# Substitutions in a minibinder against Psychroflexus arginyl-tRNA synthetase

The binder covered a patch of Psychroflexus arginyl-tRNA synthetase formed by a short helix, bearing both hydrophobic and basic side chains, and the glycine-rich loop that follows it. A proline, a strand glutamate and an arginine from another helix bordered the patch.

Target sequence: MLLNVSYNRPKIKQQINEEVGKPFTFMERIKLGGIGSGKLNIHSSSIQIYNLLILDNNLNICGVEMRPKGIIVTFRSLLETYALVIPYYKLKLYKGQAKVYSIYIDNYFVKVEAKDKRNHEFLKKILKYKSDHFSSDFENY

Starting binder, 74 residues: SDENMLDVFGSLFYNADEVDLFYRLGIVVQRKYRRGEPLSEFEQAVARLFLRYLRWRDRNGMTFEDFLEAFRNR

Structure prediction before any mutation:
């Protein structure tokens, strides 16, 4: 689900929380060893996201945040912030060639560059967390 | 192996107030450890991260106040 989150609307915040859960608590974030990727370079994306990114071509950067039930991919376009909200049961996350990871939901994708070990470990942490908490084949339908 | 604690803390904490809270908690846990008191599972996680921060700080010659300002501006 691709949302404009620039204006802190209560209905959008509630929709995000319903889809991927509320933010991890301070204690949970420390126990997990972090829940955010920092800035990731966008290698490529699906057409709707690409059309937003080309408006702000010097800022082909996104961030990924973990939630209890999914992830949020955020990026900016002009002065607005957009969020691709991905529950774990819809998440397809793959390591490709040349340090590129592909993030899919439905007809959307974002391919991000993992420049260093920290990026690799964070993206692998998402896969492990999904596997540990949402590993049922029945739930992956 | 050049871990950057600004990046690590950026992955953990939403704002500088949480970073400050963690630092103060790290000091408390360090004192508890030095007294020989047992640490809870959570306090052990705090201690491990705080030790990584202290090692990084010493290597980089940065005060906590400099670090906190750098975190605000990231």
């Amino acid at each position: 689900m691709l949302l404009n989150v620039s204006y802190n609307r209560p209905k959008i915040k509630q929709q995000i929380n319903e889809e991927v859960g509320k933010p991890f608590t301070f204690m949970e974030r420390i126990k997990l060893g972090g829940i955010g990727s920092g800035k990731l370079n966008i290698h490529s994306s699906s057409i709707q996201i690409y059309n937003l990114l080309i408006l702000d071509n010097n800022l082909n950067i996104c961030g990924v945040e973990m939630r209890p039930k999914g992830i949020i991919v955020t990026f900016r376009s002009l002065l607005e912030t957009y969020a691709l909200v991905i529950p774990y049961y819809k998440l397809k996350l793959y390591k490709g060639q040349a340090k590129v990871y592909s993030i899919y939901i439905d007809n959307y994708f974002v391919k991000v560059e993992a420049k260093d070990k920290r990026n690799h470990e964070f993206l692998k942490k998402i896969l492990k967390y999904k596997s540990d908490h949402f590993s049922s084949d029945f739930e992956n339908y | 192996s050049d871990e950057n604690m600004l990046d690590v803390f950026g992955s953990l904490f939403y704002n500088a107030d949480e970073v400050d809270l963690f630092y103060r908690l790290g000091i408390v846990v360090q004192r508890k450890y030095r007294r020989g008191e047992p640490l809870s599972e959570f306090e052990q996680a705090v201690a491990r991260l705080f030790l990584r921060y202290l090692r990084w700080r010493d290597r980089n010659g940065m005060t906590f106040e400099d670090f906190l300002e750098a975190f605000r501006n990231r």

All structures and outcomes here were predicted by models, and none was checked by experiment.

In the starting binder, Asp7, Ser11 and Leu12 met the target from helix 1, and Phe13 and Tyr14 from the following loop. Helix 2 contributed Glu18, Leu21 and Phe22, and helix 3 contributed Phe42. Each step made one substitution in the incumbent, the best design up to that point, and was compared with it.

## 1. Phenylalanine 13 to valine

Changing phenylalanine 13 to valine reduced predicted binding, and the starting design remained the incumbent. From the binder's loop, the ring had rested against target Phe26 and Ile30. Valine only grazed target Phe26 and Arg29, so it was probably too short to cover this hydrophobic surface.

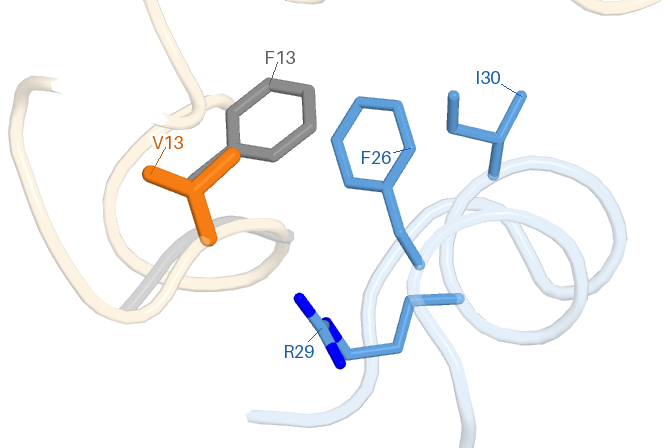
Phenylalanine 13 (gray, the old side chain) to valine (orange, the new one), with target Phe26, Arg29 and Ile30 in blue. The close-ups each come from a single predicted structure, whose polar contacts are dashed; a bond that most other predictions lack is treated as absent in the text.

## 2. Glutamate 18 to aspartate

Glutamate 18 to aspartate was predicted to be severely damaging and was dropped. The helix 2 glutamate had lain against target Phe26 and formed a salt bridge with target Arg29. The variant could not be placed reliably on the target. Aspartate keeps the charge but is one methylene shorter, suggesting that reach mattered.

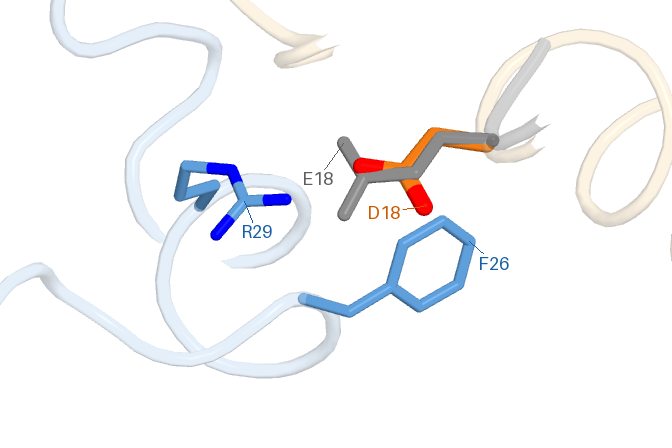
Glutamate 18 to aspartate, with the variant laid onto the earlier pose beside target Phe26 and Arg29.

## 3. Glutamate 18 to glutamine

Predicted affinity fell sharply on changing glutamate 18 to glutamine, so glutamate stayed. No dependable binding arrangement emerged. Glutamine has about the same length but cannot form a salt bridge with target Arg29, which suggests that the position needed charge as well as reach.

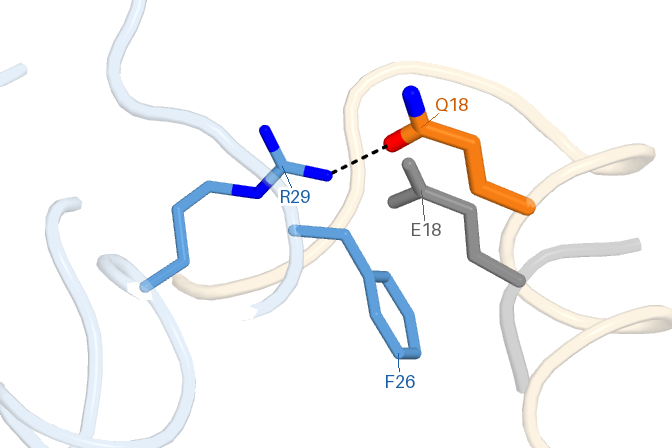
Glutamate 18 to glutamine, shown with target Phe26 and Arg29.

## 4. Aspartate 58 to arginine

With aspartate 58 changed to arginine, the design was predicted to bind far more tightly and became the incumbent. Neither residue made a lasting contact with the target from this helix 3 position. Elsewhere, binder Ser11 gained a hydrogen bond to the backbone of target Gly36. The charge reversal may have acted through the binder's own fold, but the contacts did not explain so large a gain.

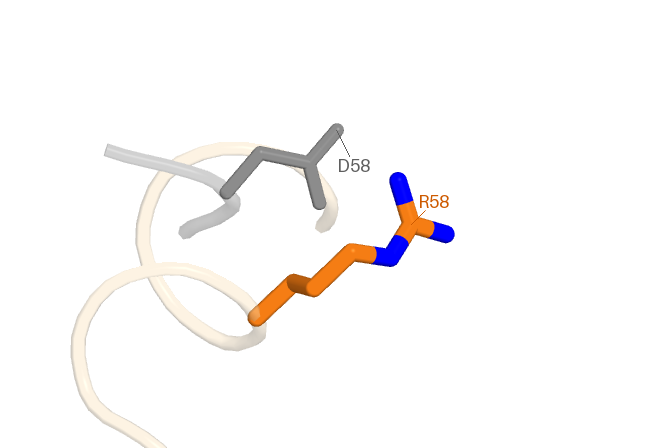
Aspartate 58 to arginine, with no target residue near enough to draw.

## 5. Serine 11 to histidine

Serine 11 to histidine greatly reduced predicted binding and was not kept. The helix 1 serine had made backbone-to-backbone hydrogen bonds with target Ile35 and Gly36. Histidine lost these, instead touching target Gly36 and bonding to the backbone of target Gly38, while binder Leu12 came off target Ile30. The ring probably held the two backbones apart.

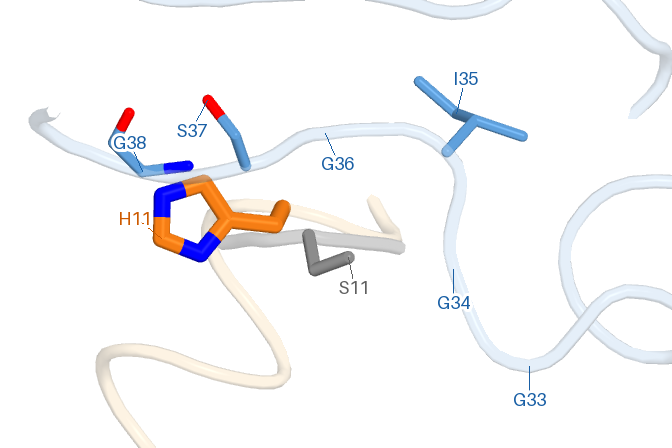
Serine 11 to histidine, alongside the target stretch from Gly33 to Gly38.

## 6. Leucine 21 to tryptophan

The leucine 21 to tryptophan variant was predicted to bind more weakly, and the incumbent stood. Leucine had sat against target Phe26 from helix 2, whereas tryptophan hardly met it. Binder Asp7 gained a salt bridge with target Arg118, and binder Tyr14 gained hydrogen bonds to the backbones of target Phe24 and Met66. However, binder Ser11 lost a bond to target Gly36, and binder Leu12 left target Gly33 and Gly34. The bulky indole may have disturbed the fit along the target loop.

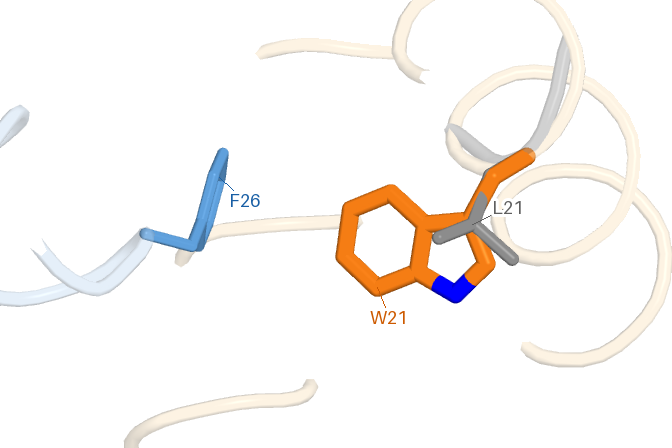
Leucine 21 to tryptophan beside target Phe26, with the old binder laid onto the new pose.

## 7. Tyrosine 14 to glycine

Changing tyrosine 14 to glycine was predicted to be highly damaging, so tyrosine was retained. This binder loop residue had contacted target Pro23, Arg29, Ile35 and Glu65, with a hydrogen bond to Glu65. The variant had no trustworthy placement. Glycine removes the whole side chain and may also have loosened the loop.

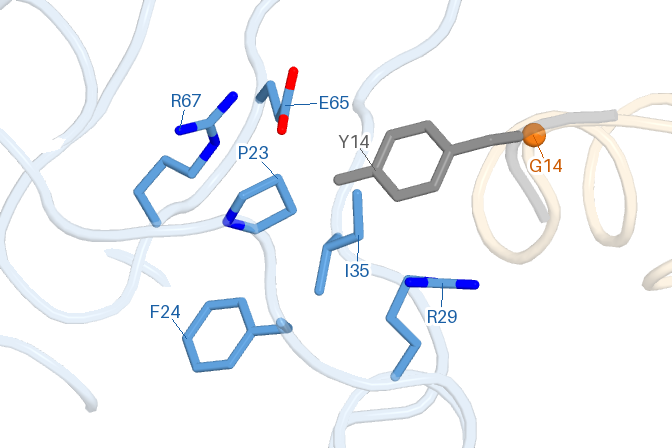
Tyrosine 14 to glycine, among target residues including Pro23, Arg29, Ile35 and Glu65.

## 8. Glutamate 18 to aspartate

Glutamate 18 to aspartate, now in a binder carrying Arg58, again lowered predicted affinity steeply and was discarded. The position of the binder was once more uncertain. Arg58 apparently could not compensate for shortening the side chain that had reached target Phe26 and Arg29.

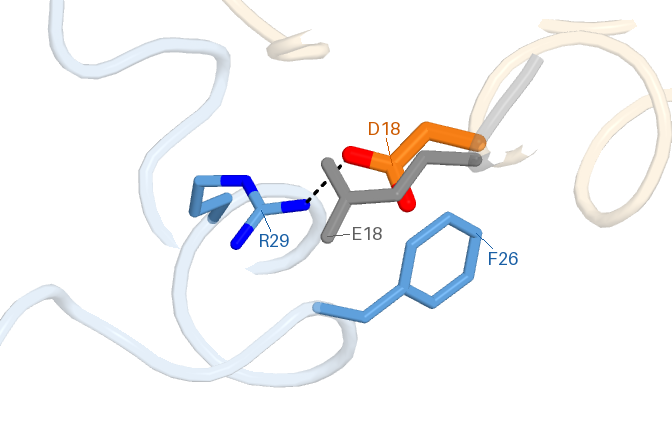
Glutamate 18 to aspartate, next to target Phe26 and Arg29.

## 9. Aspartate 7 to tyrosine

Predicted binding was reduced by changing aspartate 7 to tyrosine, and aspartate stayed. In the incumbent, this helix 1 residue only brushed target Arg118, while tyrosine lay against it. A negative charge near the arginine may have been worth more than the closer contact of a neutral ring.

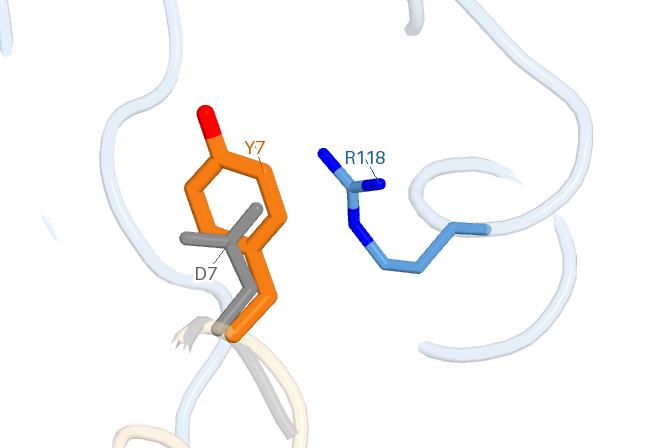
Aspartate 7 to tyrosine, with target Arg118.

## 10. Tyrosine 14 to glutamine

With tyrosine 14 changed to glutamine, the design was predicted to bind much more weakly and was set aside. Glutamine still touched target Arg29 but gave up Pro23, Ile35 and Glu65. Binder Ser11 traded a hydrogen bond to target Gly36 for simple packing, and binder Leu12 lost target Ile30. A flexible amide seemed unable to replace the ring's breadth or the hydroxyl's reach.

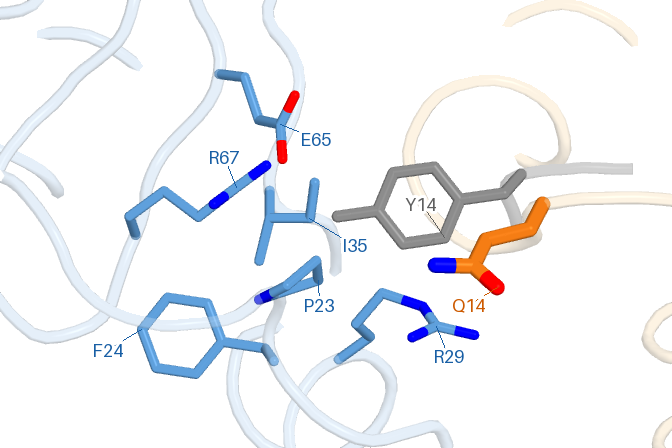
Tyrosine 14 to glutamine, with target residues including Pro23, Arg29, Ile35 and Glu65.

## 11. Serine 11 to tyrosine

Serine 11 to tyrosine caused a large fall in predicted affinity, leaving the incumbent in place. Tyrosine reached target Gly38 and Arg118, but the backbone pairing with target Ile35 and Gly36 disappeared. Packing was also lost between binder Leu12 and target Ile30, and between binder Tyr14 and target Glu65. As with histidine, bulk appeared to prevent a close approach to the loop.

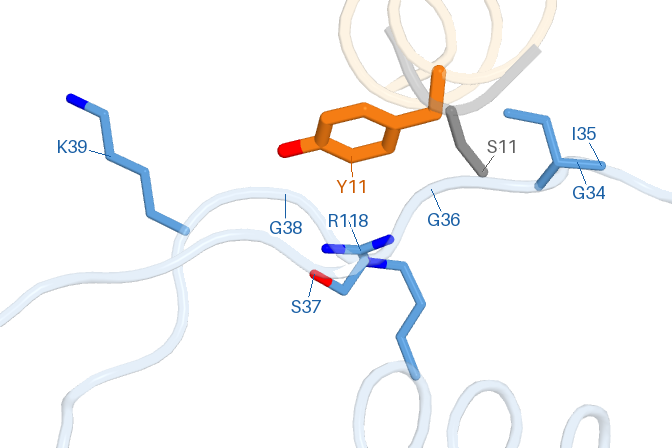
Serine 11 to tyrosine, with target Gly34 through Lys39 and Arg118.

## 12. Tyrosine 14 to aspartate

Tyrosine 14 to aspartate was predicted to be very damaging and was not carried forward. Aspartate formed a salt bridge with target Arg29 in place of tyrosine's broad packing and its hydrogen bond to target Glu65. Binder Leu12 and Phe22 lost target Ile30, and binder Ser11 again exchanged a bond to target Gly36 for packing. The new charge pair was apparently a poor replacement for filling this site.

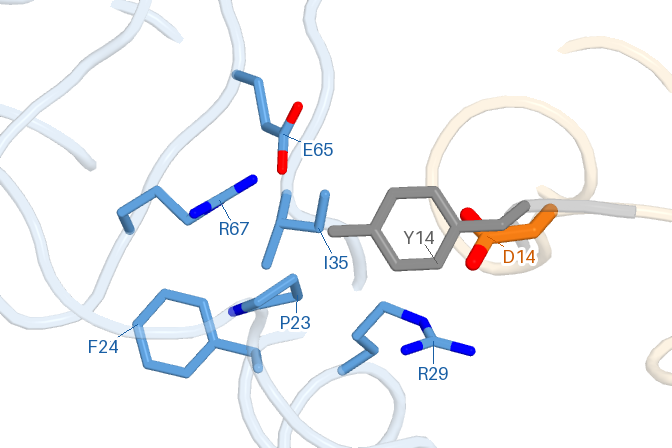
Tyrosine 14 to aspartate, near target residues including Pro23, Arg29, Ile35 and Glu65.

## 13. Serine 11 to phenylalanine

Changing serine 11 to phenylalanine strongly reduced predicted binding, so serine remained. The ring lay along target Gly36, Ser37 and Gly38, without the former backbone bonds. Binder Leu12 lost target Ile30, and binder Tyr14 lost both its contact with target Ile35 and its hydrogen bond to target Glu65. Polar and nonpolar rings had fared alike here, pointing to size as the likely cause.

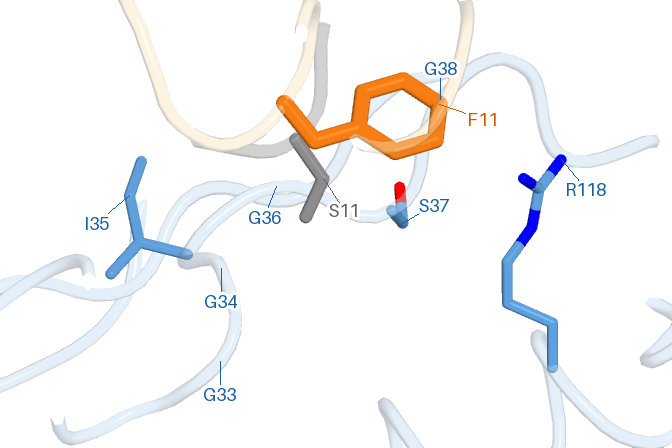
Serine 11 to phenylalanine, with target Gly33 through Gly38 and Arg118.

## 14. Glutamate 18 to lysine

The glutamate 18 to lysine variant was predicted to bind far more weakly and was dropped. Lysine found no stable partner, plausibly because target Arg29 repelled it, and the binder shifted. Binder Asp7 gained a salt bridge with target Arg118, while binder Glu41 and Phe42 picked up target Met27 and Phe26, respectively. In exchange, binder Leu12, Phe13 and Leu21 lost their respective contacts with target Gly33, Ile30 and Phe26.

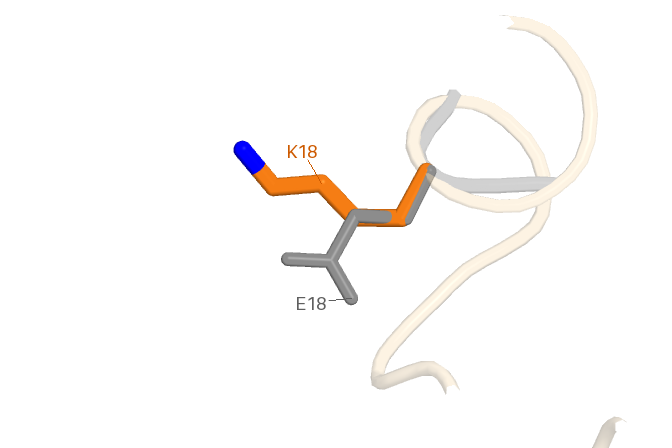
Glutamate 18 to lysine, with the old binder laid onto the new pose and no target residue close enough to draw.

## 15. Glutamate 18 to valine

Predicted affinity fell a long way with glutamate 18 changed to valine, and the incumbent was retained. The modelled complex was too uncertain to interpret. Being short and uncharged, valine offered neither of the properties that seemed necessary for pairing with target Arg29.

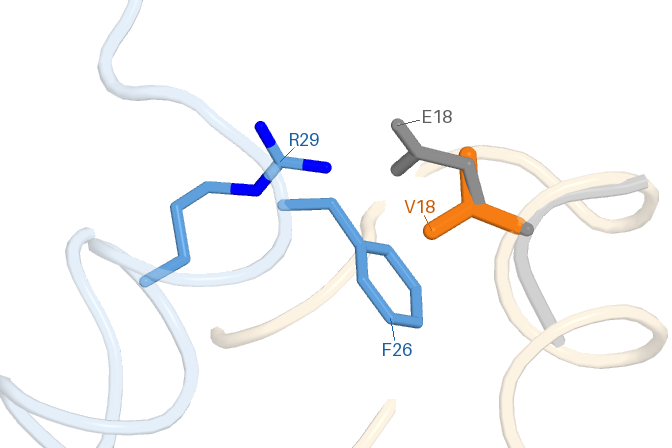
Glutamate 18 to valine, with the variant laid onto the earlier pose beside target Phe26 and Arg29.

## 16. Leucine 51 to arginine

Leucine 51 to arginine was predicted to be advantageous and joined Arg58 in the incumbent. Neither side chain consistently touched the target from this helix 3 position, so the contacts gave no explanation. A charged residue may have suited the binder's own surface better.

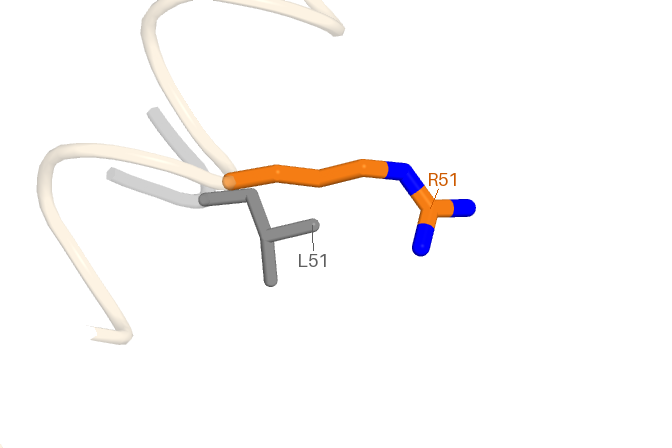
Leucine 51 to arginine, with no target residue within drawing range.

## 17. Leucine 12 to isoleucine

Predicted affinity rose on changing leucine 12 to isoleucine, and this variant became the incumbent. At the end of helix 1, isoleucine kept the backbone hydrogen bond to target Arg29 and the contacts with target Ile30, Gly33 and Gly34, and added packing against Arg29. Its branch, closer to the backbone, may have fitted this corner better. There were losses too: binder Ser11 gave up a hydrogen bond to target Ile35, though their backbones stayed paired, and binder Tyr14 and Phe22 stopped packing against target Glu65 and Phe26, respectively.

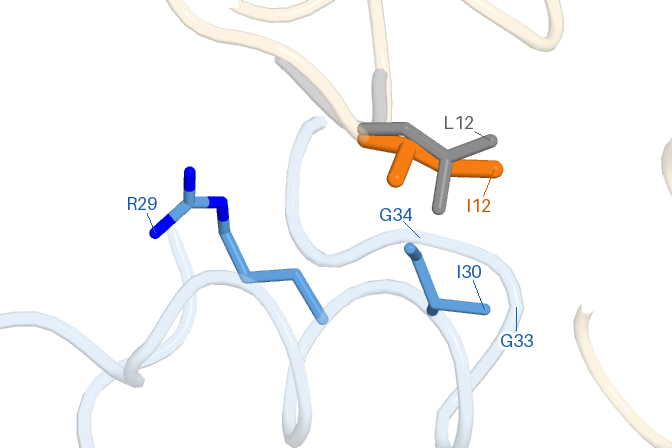
Leucine 12 to isoleucine, with target Arg29, Ile30, Gly33 and Gly34.

## 18. Leucine 21 to glutamate

Leucine 21 to glutamate left predicted binding essentially unchanged, and the incumbent kept leucine. Both side chains rested against target Phe26. Glutamate's methylene groups could probably supply the modest contact that the larger tryptophan had mostly lost.

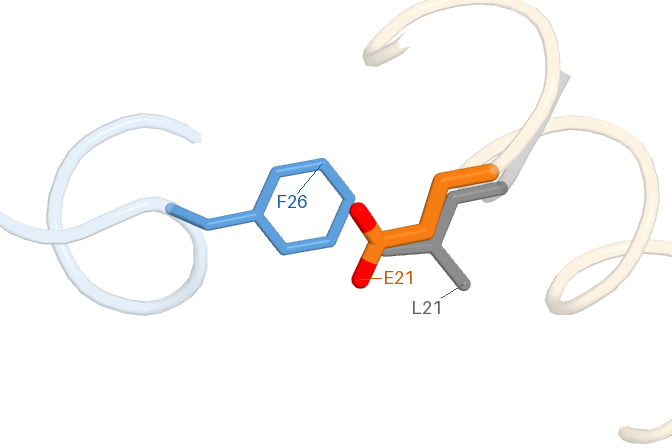
Leucine 21 to glutamate, beside target Phe26.

## The resulting design and what the target favored

The best design came from step 17 and combined aspartate 58 to arginine, leucine 51 to arginine and leucine 12 to isoleucine. It was predicted to bind far more tightly than the start, and its interface was modelled with confidence.

Final sequence: SDENMLDVFGSIFYNADEVDLFYRLGIVVQRKYRRGEPLSEFEQAVARLFRRYLRWRRRNGMTFEDFLEAFRNR

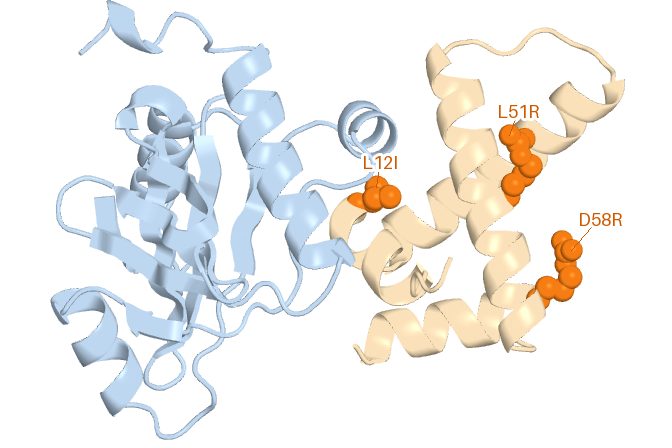
The whole final complex, with the target pale blue, the binder pale orange and side chains that differ from the start as orange spheres.

The predictions favored a binder anchored at positions 11, 14 and 18. A small serine at 11 allowed backbone pairing with target Ile35 and Gly36. Tyrosine at 14 spanned target Pro23, Arg29 and Ile35 while hydrogen bonding to Glu65. Glutamate at 18 appeared to supply both the length and the charge for target Arg29.

Around these anchors, the models preferred isoleucine to leucine at binder position 12, phenylalanine to valine at 13 and aspartate to tyrosine at 7, while 21 tolerated leucine or glutamate. Binder Phe22 and Phe42 also covered the target helix but were never varied. Arginines at binder positions 51 and 58 helped predicted binding for reasons that remained unclear.

The predictions argued against rings at binder position 11, smaller nonaromatic residues at 14, shorter, neutral or positive residues at 18, and tryptophan at 21. They favored preserving the close fit to the target's helix and glycine-rich loop over gaining contacts at its edges.